The target was the bacterial ATP synthase subunit delta.

Target sequence: MQEGTVGRRYARALLSSLEKESEGKLTQLEGELSAVAALLDRRQGHGDFRQAMLNPIFNVEQRKAVLKAIGDALKLDATTTRFLTLLVDKERMPQLPAIAAAFRDEVDHRVGRVRATILTAKPLSPSALADIVRGLEQRTGKRVVPDVAVDASVIAGVRAKIGGTVFDATVRARLDRLRAEFQVQ

Starting minibinder sequence: MPTDEEREERQREIAERFARAAESGDEDEVRRTYRELRRVALPEDRPKVLGRHVKAIIEVRAMNAQ

Predicted complex (target, then binder):
């Protein structure tokens, strides 16, 4: 069973149990689930947490004790903790990153929001970022939440990615796009 | 063999270093002091030590991203 399929199934089940919750609550729960999922990342996560959740030497009660301690330390909402405990009981902690990603997509869809990865050659001023976000909102018709990273491989301007779609405002791509629009070939 | 009092004193000393490192945004020292705390902690206390470390790492990374 592929992680993406299981991830979507668990994410939809969680969202359906939250049908009466506010956008603010859904955003909070999504953020909490994503934060815990990030701890499982091999590079940027937490090795001891990852071992506690994934190494078969630890039993269910040991995993739940770790989840309780994490929930207390991070002040996780009770709904988040209950869902993570369910995943331990169902042996689905390995799929938590896929579940969290799917839940984010489901919440975003429900609240009319999309996320944009913005790569830029140099740090952006707040006003420059606001202009980029406004432009992306005009193109997509949706609220855009930016995630900015400085990347020297971007020669000038900005590259934005929303889902699988790339919006490339670098000088090179802008010139190529204009050329294609007006060129007779 | 260390007495309970000696173990508790050592734990307190390491926890103070951990707290200062977390406040100063020094992720490397947070990780170093966590490993020291984990080694001296009783098994039943290890989940709580891990929770404290996770919180500190998240906070330090947030500081350093600003």
């Amino acid at each position: 069973m592929q992680e993406g399929t299981v991830g979507r199934r668990y994410a939809r089940a969680l969202l359906s149990s939250l049908e009466k919750e506010s956008e603010g609550k859904l955003t909070q729960l999504e953020g909490e689930l994503s934060a815990v999922a990030a701890l499982l990342d091999r590079r940027q996560g937490h090795g001891d947490f990852r071992q506690a959740m994934l190494n078969p030497i630890f039993n269910v009660e040991q995993r739940k004790a770790v989840l309780k301690a994490i929930g207390d330390a991070l002040k996780l909402d009770a709904t988040t903790t209950r869902f993570l405990t369910l995943l331990v009981d169902k042996e689905r902690m390995p799929q938590l990153p896929a579940i969290a990603a799917a839940f984010r997509d489901e919440v975003d869809h429900r609240v009319g929001r999309v996320r944009a990865t913005i790569l830029t050659a140099k740090p952006l001023s707040p006003s420059a970022l606001a202009d980029i976000v406004r432009g992306l909102e005009q193109r997509t018709g949706k609220r855009v939440v930016p995630d900015v990273a400085v990347d020297a491989s971007v020669i000038a301007g900005v590259r934005a990615k929303i889902g699988g779609t790339v919006f490339d405002a670098t000088v090179r791509a802008r010139l190529d796009r204009l050329r294609a629009e007006f060129q007779v070939q | 063999m260390p007495t309970d009092e000696e173990r508790e004193e050592r734990q307190r000393e390491i926890a103070e270093r951990f707290a200062r490192a977390a406040e100063s945004g020094d992720e490397d020292e947070v990780r170093r002091t966590y490993r020291e705390l984990r080694r001296v902690a009783l098994p039943e206390d290890r989940p709580k030590v891990l929770g404290r470390h996770v919180k500190a790492i998240i906070e330090v990374r947030a500081m350093n991203a600003q």

All structures were computed rather than measured, and every verdict on binding is a prediction drawn from a score of the modelled interface.

## Mutant 1: position 57

The mutation p.Ile57Leu altered a residue in the binder's third helix that had no steady contact with the target. The mutant was superior to the starting design by the score and became the template. Leu57 grazed target His46, perhaps because moving the branch point away from the backbone brought a methyl group within reach of the ring.

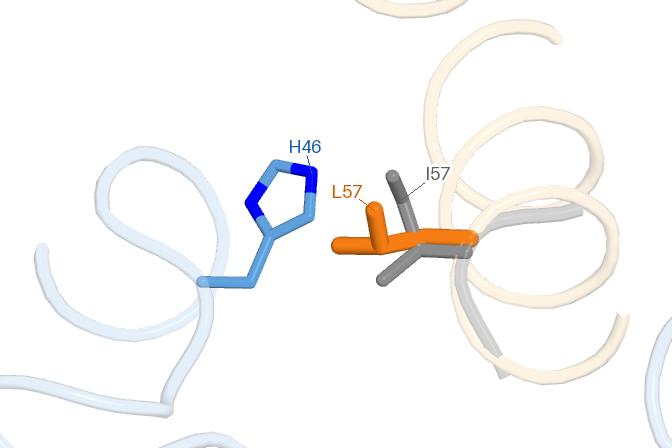
The p.Ile57Leu site beside target His46, with the old side chain in gray, the new one in orange and the target in blue. Dashes in these pictures mark polar contacts in a single prediction; the text goes by what most predictions agree on, which may be fewer bonds.

## Mutant 2: position 54

Binder Val54, which rested against target Leu39, His46, Ile70 and Leu74, was replaced in p.Val54Tyr. By the score, the result was far inferior to the template. No reliable binding pose emerged, suggesting that this largely nonpolar pocket could not accommodate a bulky phenol ring.

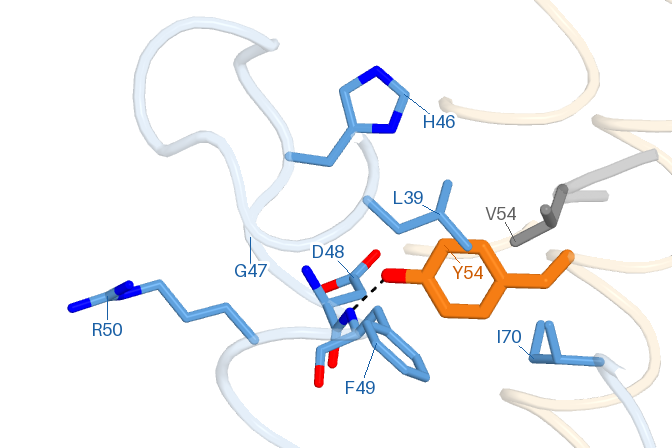
The p.Val54Tyr site among target residues including Leu39, His46, Phe49 and Ile70.

## Mutant 3: position 61

In p.Arg61Glu, the third helix lost an arginine that hydrogen-bonded to the backbone of target Gln44. This mutant scored as far inferior and could not be placed on the target with confidence. Glutamate is shorter and cannot donate a hydrogen bond through its charged side chain, so it probably could not maintain that link.

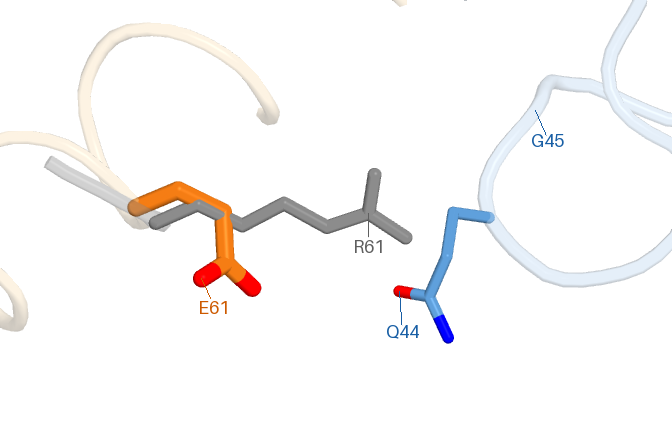
The p.Arg61Glu mutant laid onto the template's pose, near target Gln44 and Gly45.

## Mutant 4: position 55

The mutation p.Lys55Ile removed a binder lysine lying against target Ala73 and Leu74. The score made it far inferior to the template. Its pose was uncertain. Although both target residues are nonpolar, lysine may have suited them by offering a flexible hydrocarbon stem while keeping its charge in water, which a short, branched isoleucine cannot do.

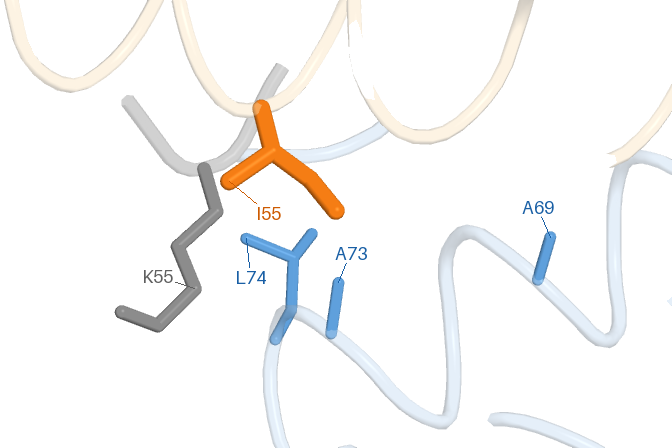
The p.Lys55Ile site with target Ala69, Ala73 and Leu74.

## Mutant 5: position 53

Binder His53 both packed against and hydrogen-bonded to target His46 before p.His53Asn was introduced. The mutant proved far inferior by the score. It had no dependable pose; asparagine can form hydrogen bonds, but may have lacked the reach and ring surface to engage His46.

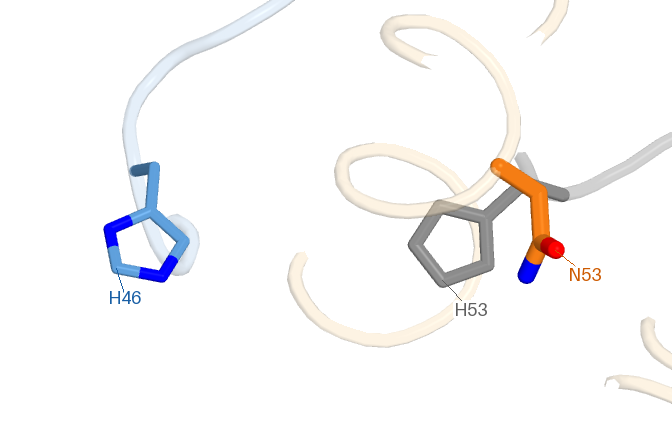
The p.His53Asn site opposite target His46.

## Mutant 6: position 34

On the binder's second helix, p.Tyr34Phe removed the hydroxyl of a tyrosine that touched target His46 and Asp48 and hydrogen-bonded to the latter. The outcome was far inferior by the score, and the modelled placement was unreliable. As the ring was retained, the lost hydrogen bond to Asp48 was the likely cause.

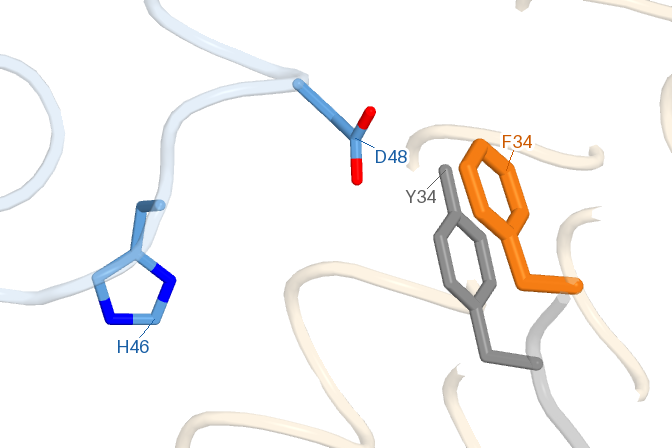
The p.Tyr34Phe site with target His46 and Asp48.

## Mutant 7: position 51

The mutation p.Gly51Ala added a methyl group where the third helix only brushed target Ala69, Ile70 and Ala73. Superior by the score, this mutant became the template. Ala51 settled against Ala69 and Ile70, and binder Leu50 gained contact with target Phe49, although Val54 lost contact with target Leu74. The methyl probably filled a small nonpolar gap, and alanine's greater helix propensity may also have helped.

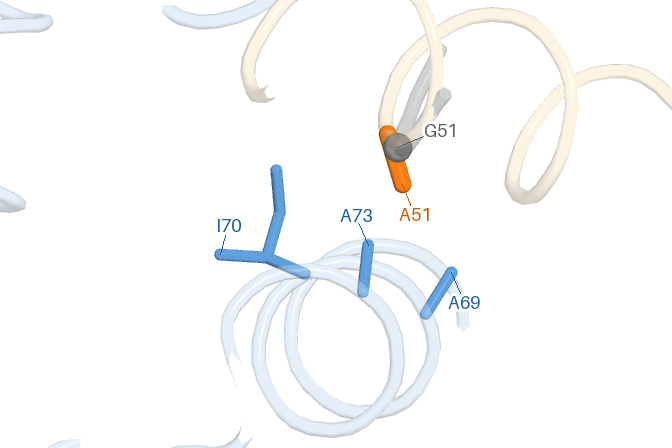
The p.Gly51Ala site facing target Ala69, Ile70 and Ala73.

## Mutant 8: position 54

In the new template, binder Val54 touched target Leu39, His46 and Ile70, and p.Val54Ile enlarged it by one carbon. The score left the two designs about level, so valine was kept. Ile54 preserved those contacts and reached target Phe49, but binder Leu50 lost its own contact with that ring. One contact seemed simply to have been traded for another.

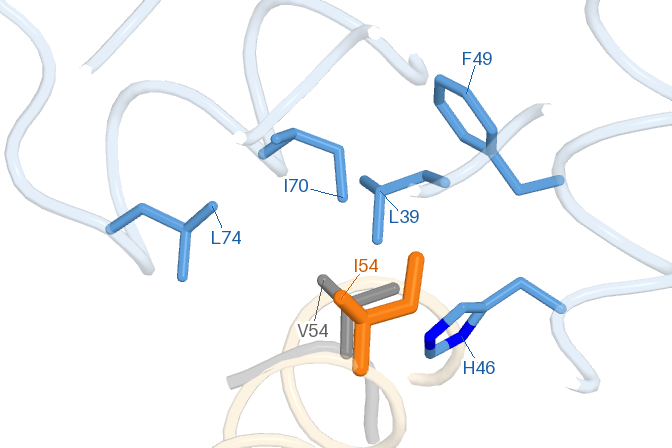
The p.Val54Ile site with target Leu39, His46, Phe49, Ile70 and Leu74.

## Mutant 9: position 34

With p.Tyr34Asn, a small amide replaced the binder tyrosine that lay against target His46 and Asp48 and hydrogen-bonded to Asp48. By the score, the mutant was far inferior. Asn34 still made a hydrogen bond to Asp48, but the packing was gone. Taken with the phenylalanine mutant, this suggested that the position needed the ring and the hydroxyl together.

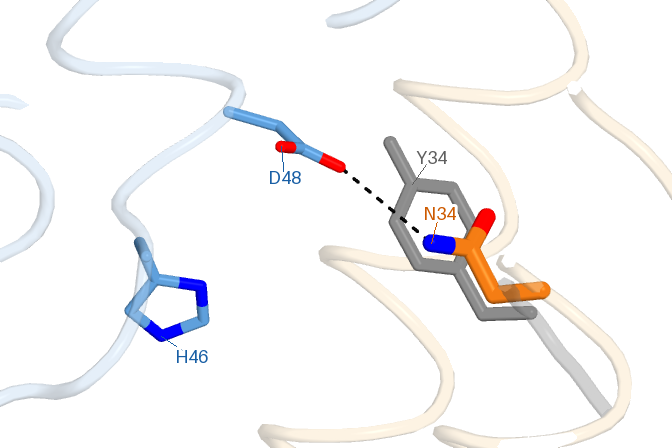
The p.Tyr34Asn site near target His46 and Asp48.

## Mutant 10: position 61

The mutation p.Arg61Asn put a neutral residue in place of the binder arginine bonded to the backbone of target Gln44. It ranked as far inferior by the score. Asn61 made no lasting target contact. Since asparagine can donate hydrogen bonds, arginine's length, and possibly its positive charge, appeared to matter as well.

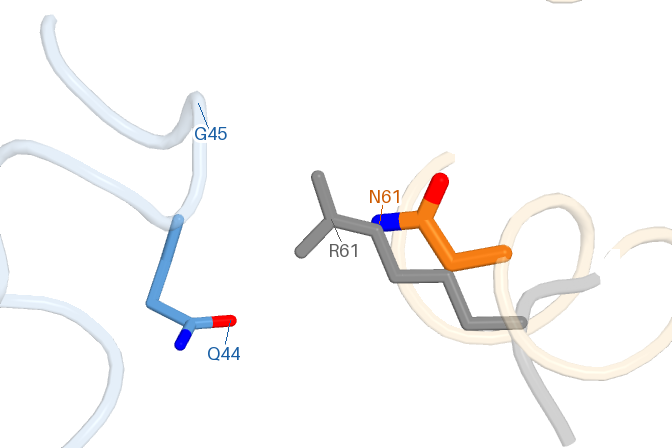
The p.Arg61Asn site near target Gln44 and Gly45.

## Mutant 11: position 50

Binder Leu50, in the third helix, sat against target Asp48 and Phe49 and was exchanged in p.Leu50Gln. The score judged this mutant far inferior to the template. No convincing pose was found, plausibly because a polar amide is costly to bury beside a phenyl ring.

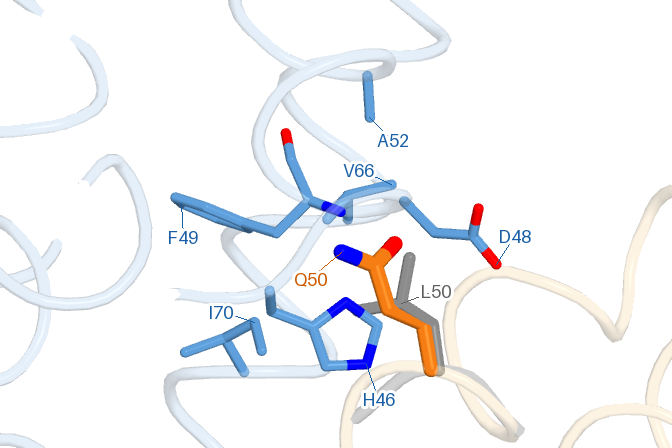
The p.Leu50Gln mutant laid onto the template's pose, with target residues including Asp48, Phe49 and Val66.

## Mutant 12: position 9

In the binder's first helix, p.Glu9Ala shortened a glutamate that had no steady target contact. Mutant and template were essentially equivalent by the score, and the mutation was not retained. Ala9 did not engage the target either, consistent with a position away from the interface.

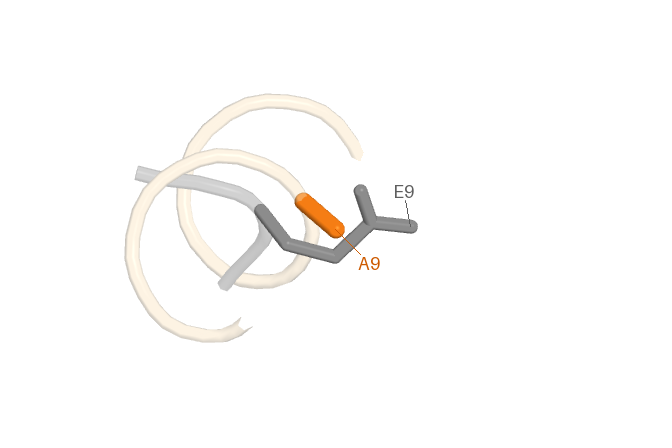
The p.Glu9Ala site, with no target residue close enough to be drawn.

## Mutant 13: position 46

The mutation p.Arg46Phe changed an arginine early in the binder's third helix that made no persistent contact with the target. The mutant was superior by the score and was carried forward as the template. Binder Phe46 only skimmed target Asp48. So light a contact did not explain the gain, although the ring might have steadied the binder's own packing.

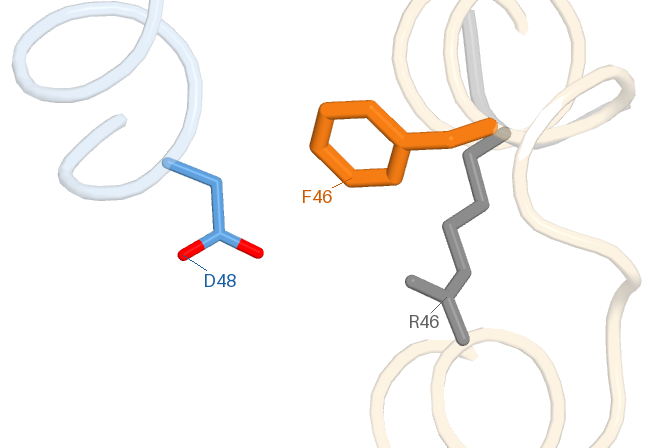
The binder's p.Arg46Phe site near target Asp48.

## Mutant 14: position 58

Binder Ile58, which leaned on target Leu74, was replaced in p.Ile58Met. By the score this mutant was inferior, and isoleucine stayed. Met58 still touched Leu74. Around target His46, binder Tyr34 and Leu50 picked up packing and His53 a hydrogen bond, all absent from this template, while Leu57 lost its contact. These shifts did not account for the decline; methionine's greater flexibility may have carried a cost.

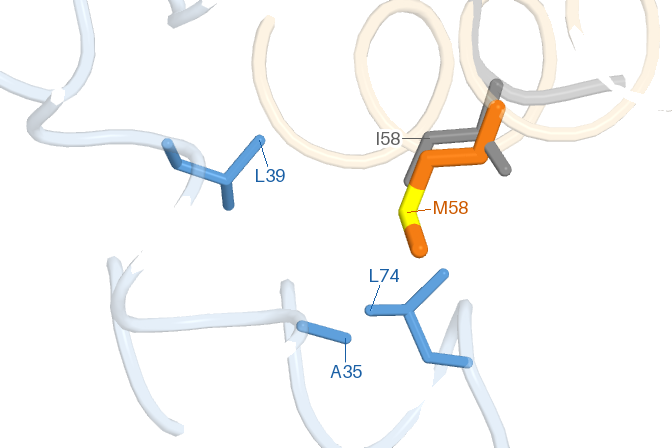
The p.Ile58Met site with target Ala35, Leu39 and Leu74.

## Mutant 15: position 54

The mutation p.Val54Asn introduced an amide where binder Val54 met target Leu39, His46 and Ile70. The score placed it far below the template, and no trustworthy pose was obtained. Asparagine is close to valine in size, so polarity was the probable difficulty. Alongside the tyrosine and isoleucine mutants, this pointed to a pocket suited to compact aliphatic side chains.

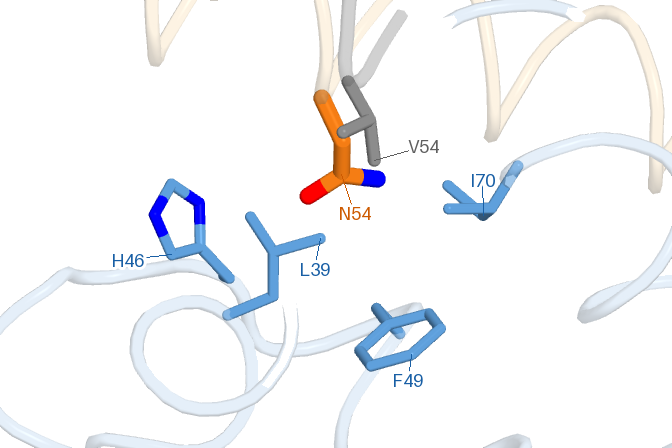
The p.Val54Asn site among target Leu39, His46, Phe49 and Ile70.

## Mutant 16: position 61

The mutation p.Arg61Glu was made again, now in the updated template, where binder Arg61 still bonded to the backbone of target Gln44. It was once more far inferior by the score. Glu61 had no steady target contact, and binder Arg38 ceased to pack against target Asp48. The intervening mutations had apparently not relieved the need for a long hydrogen-bond donor here.

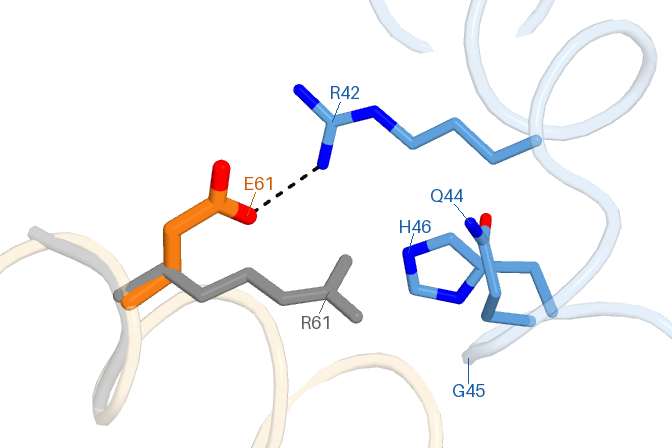
The p.Arg61Glu site with target Arg42, Gln44, Gly45 and His46.

## What the predictions favored

The best design was mutant 13, p.Arg46Phe/p.Gly51Ala/p.Ile57Leu, which was far superior to the starting design by the score and had a confidently predicted interface.

Final sequence: MPTDEEREERQREIAERFARAAESGDEDEVRRTYRELRRVALPEDFPKVLARHVKALIEVRAMNAQ

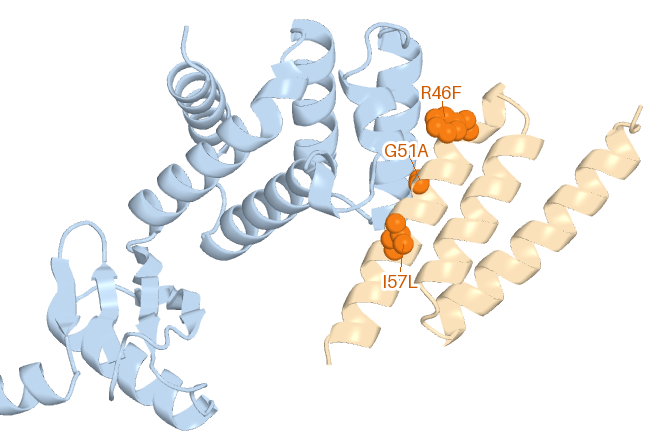
The whole final complex, with the target in pale blue, the binder in pale orange and the side chains changed from the start as orange spheres.

The predictions favored a binder whose third helix laid closely fitting nonpolar groups along the target's helices. Binder Pro47 met target Ala65 and Val66, Leu50 covered Asp48, Phe49 and Val66, and Ala51 fitted against Ala69 and Ile70. Valine or isoleucine suited position 54, facing target Leu39, His46 and Ile70. Binder Lys55 and Ile58 lay against target Leu74, with Lys55 also touching Ala73, while Leu57 reached the loop residue His46. Phenylalanine was preferred to arginine at binder position 46, for reasons that remained unclear.

Polar anchors completed the modelled interface. Target Asp48 received a hydrogen bond and packing from binder Tyr34 and a salt bridge from Arg38, which was never mutated. The backbone of target Gln44 called for the long donor Arg61. Histidine was favored over asparagine at binder position 53, although its contact with target His46 was absent from the final model.

The predictions argued against polar amides at binder positions 50 and 54, a large ring at 54, isoleucine at 55, methionine at 58, shorter or acidic residues at 61, and the loss of either the ring or the hydroxyl of Tyr34.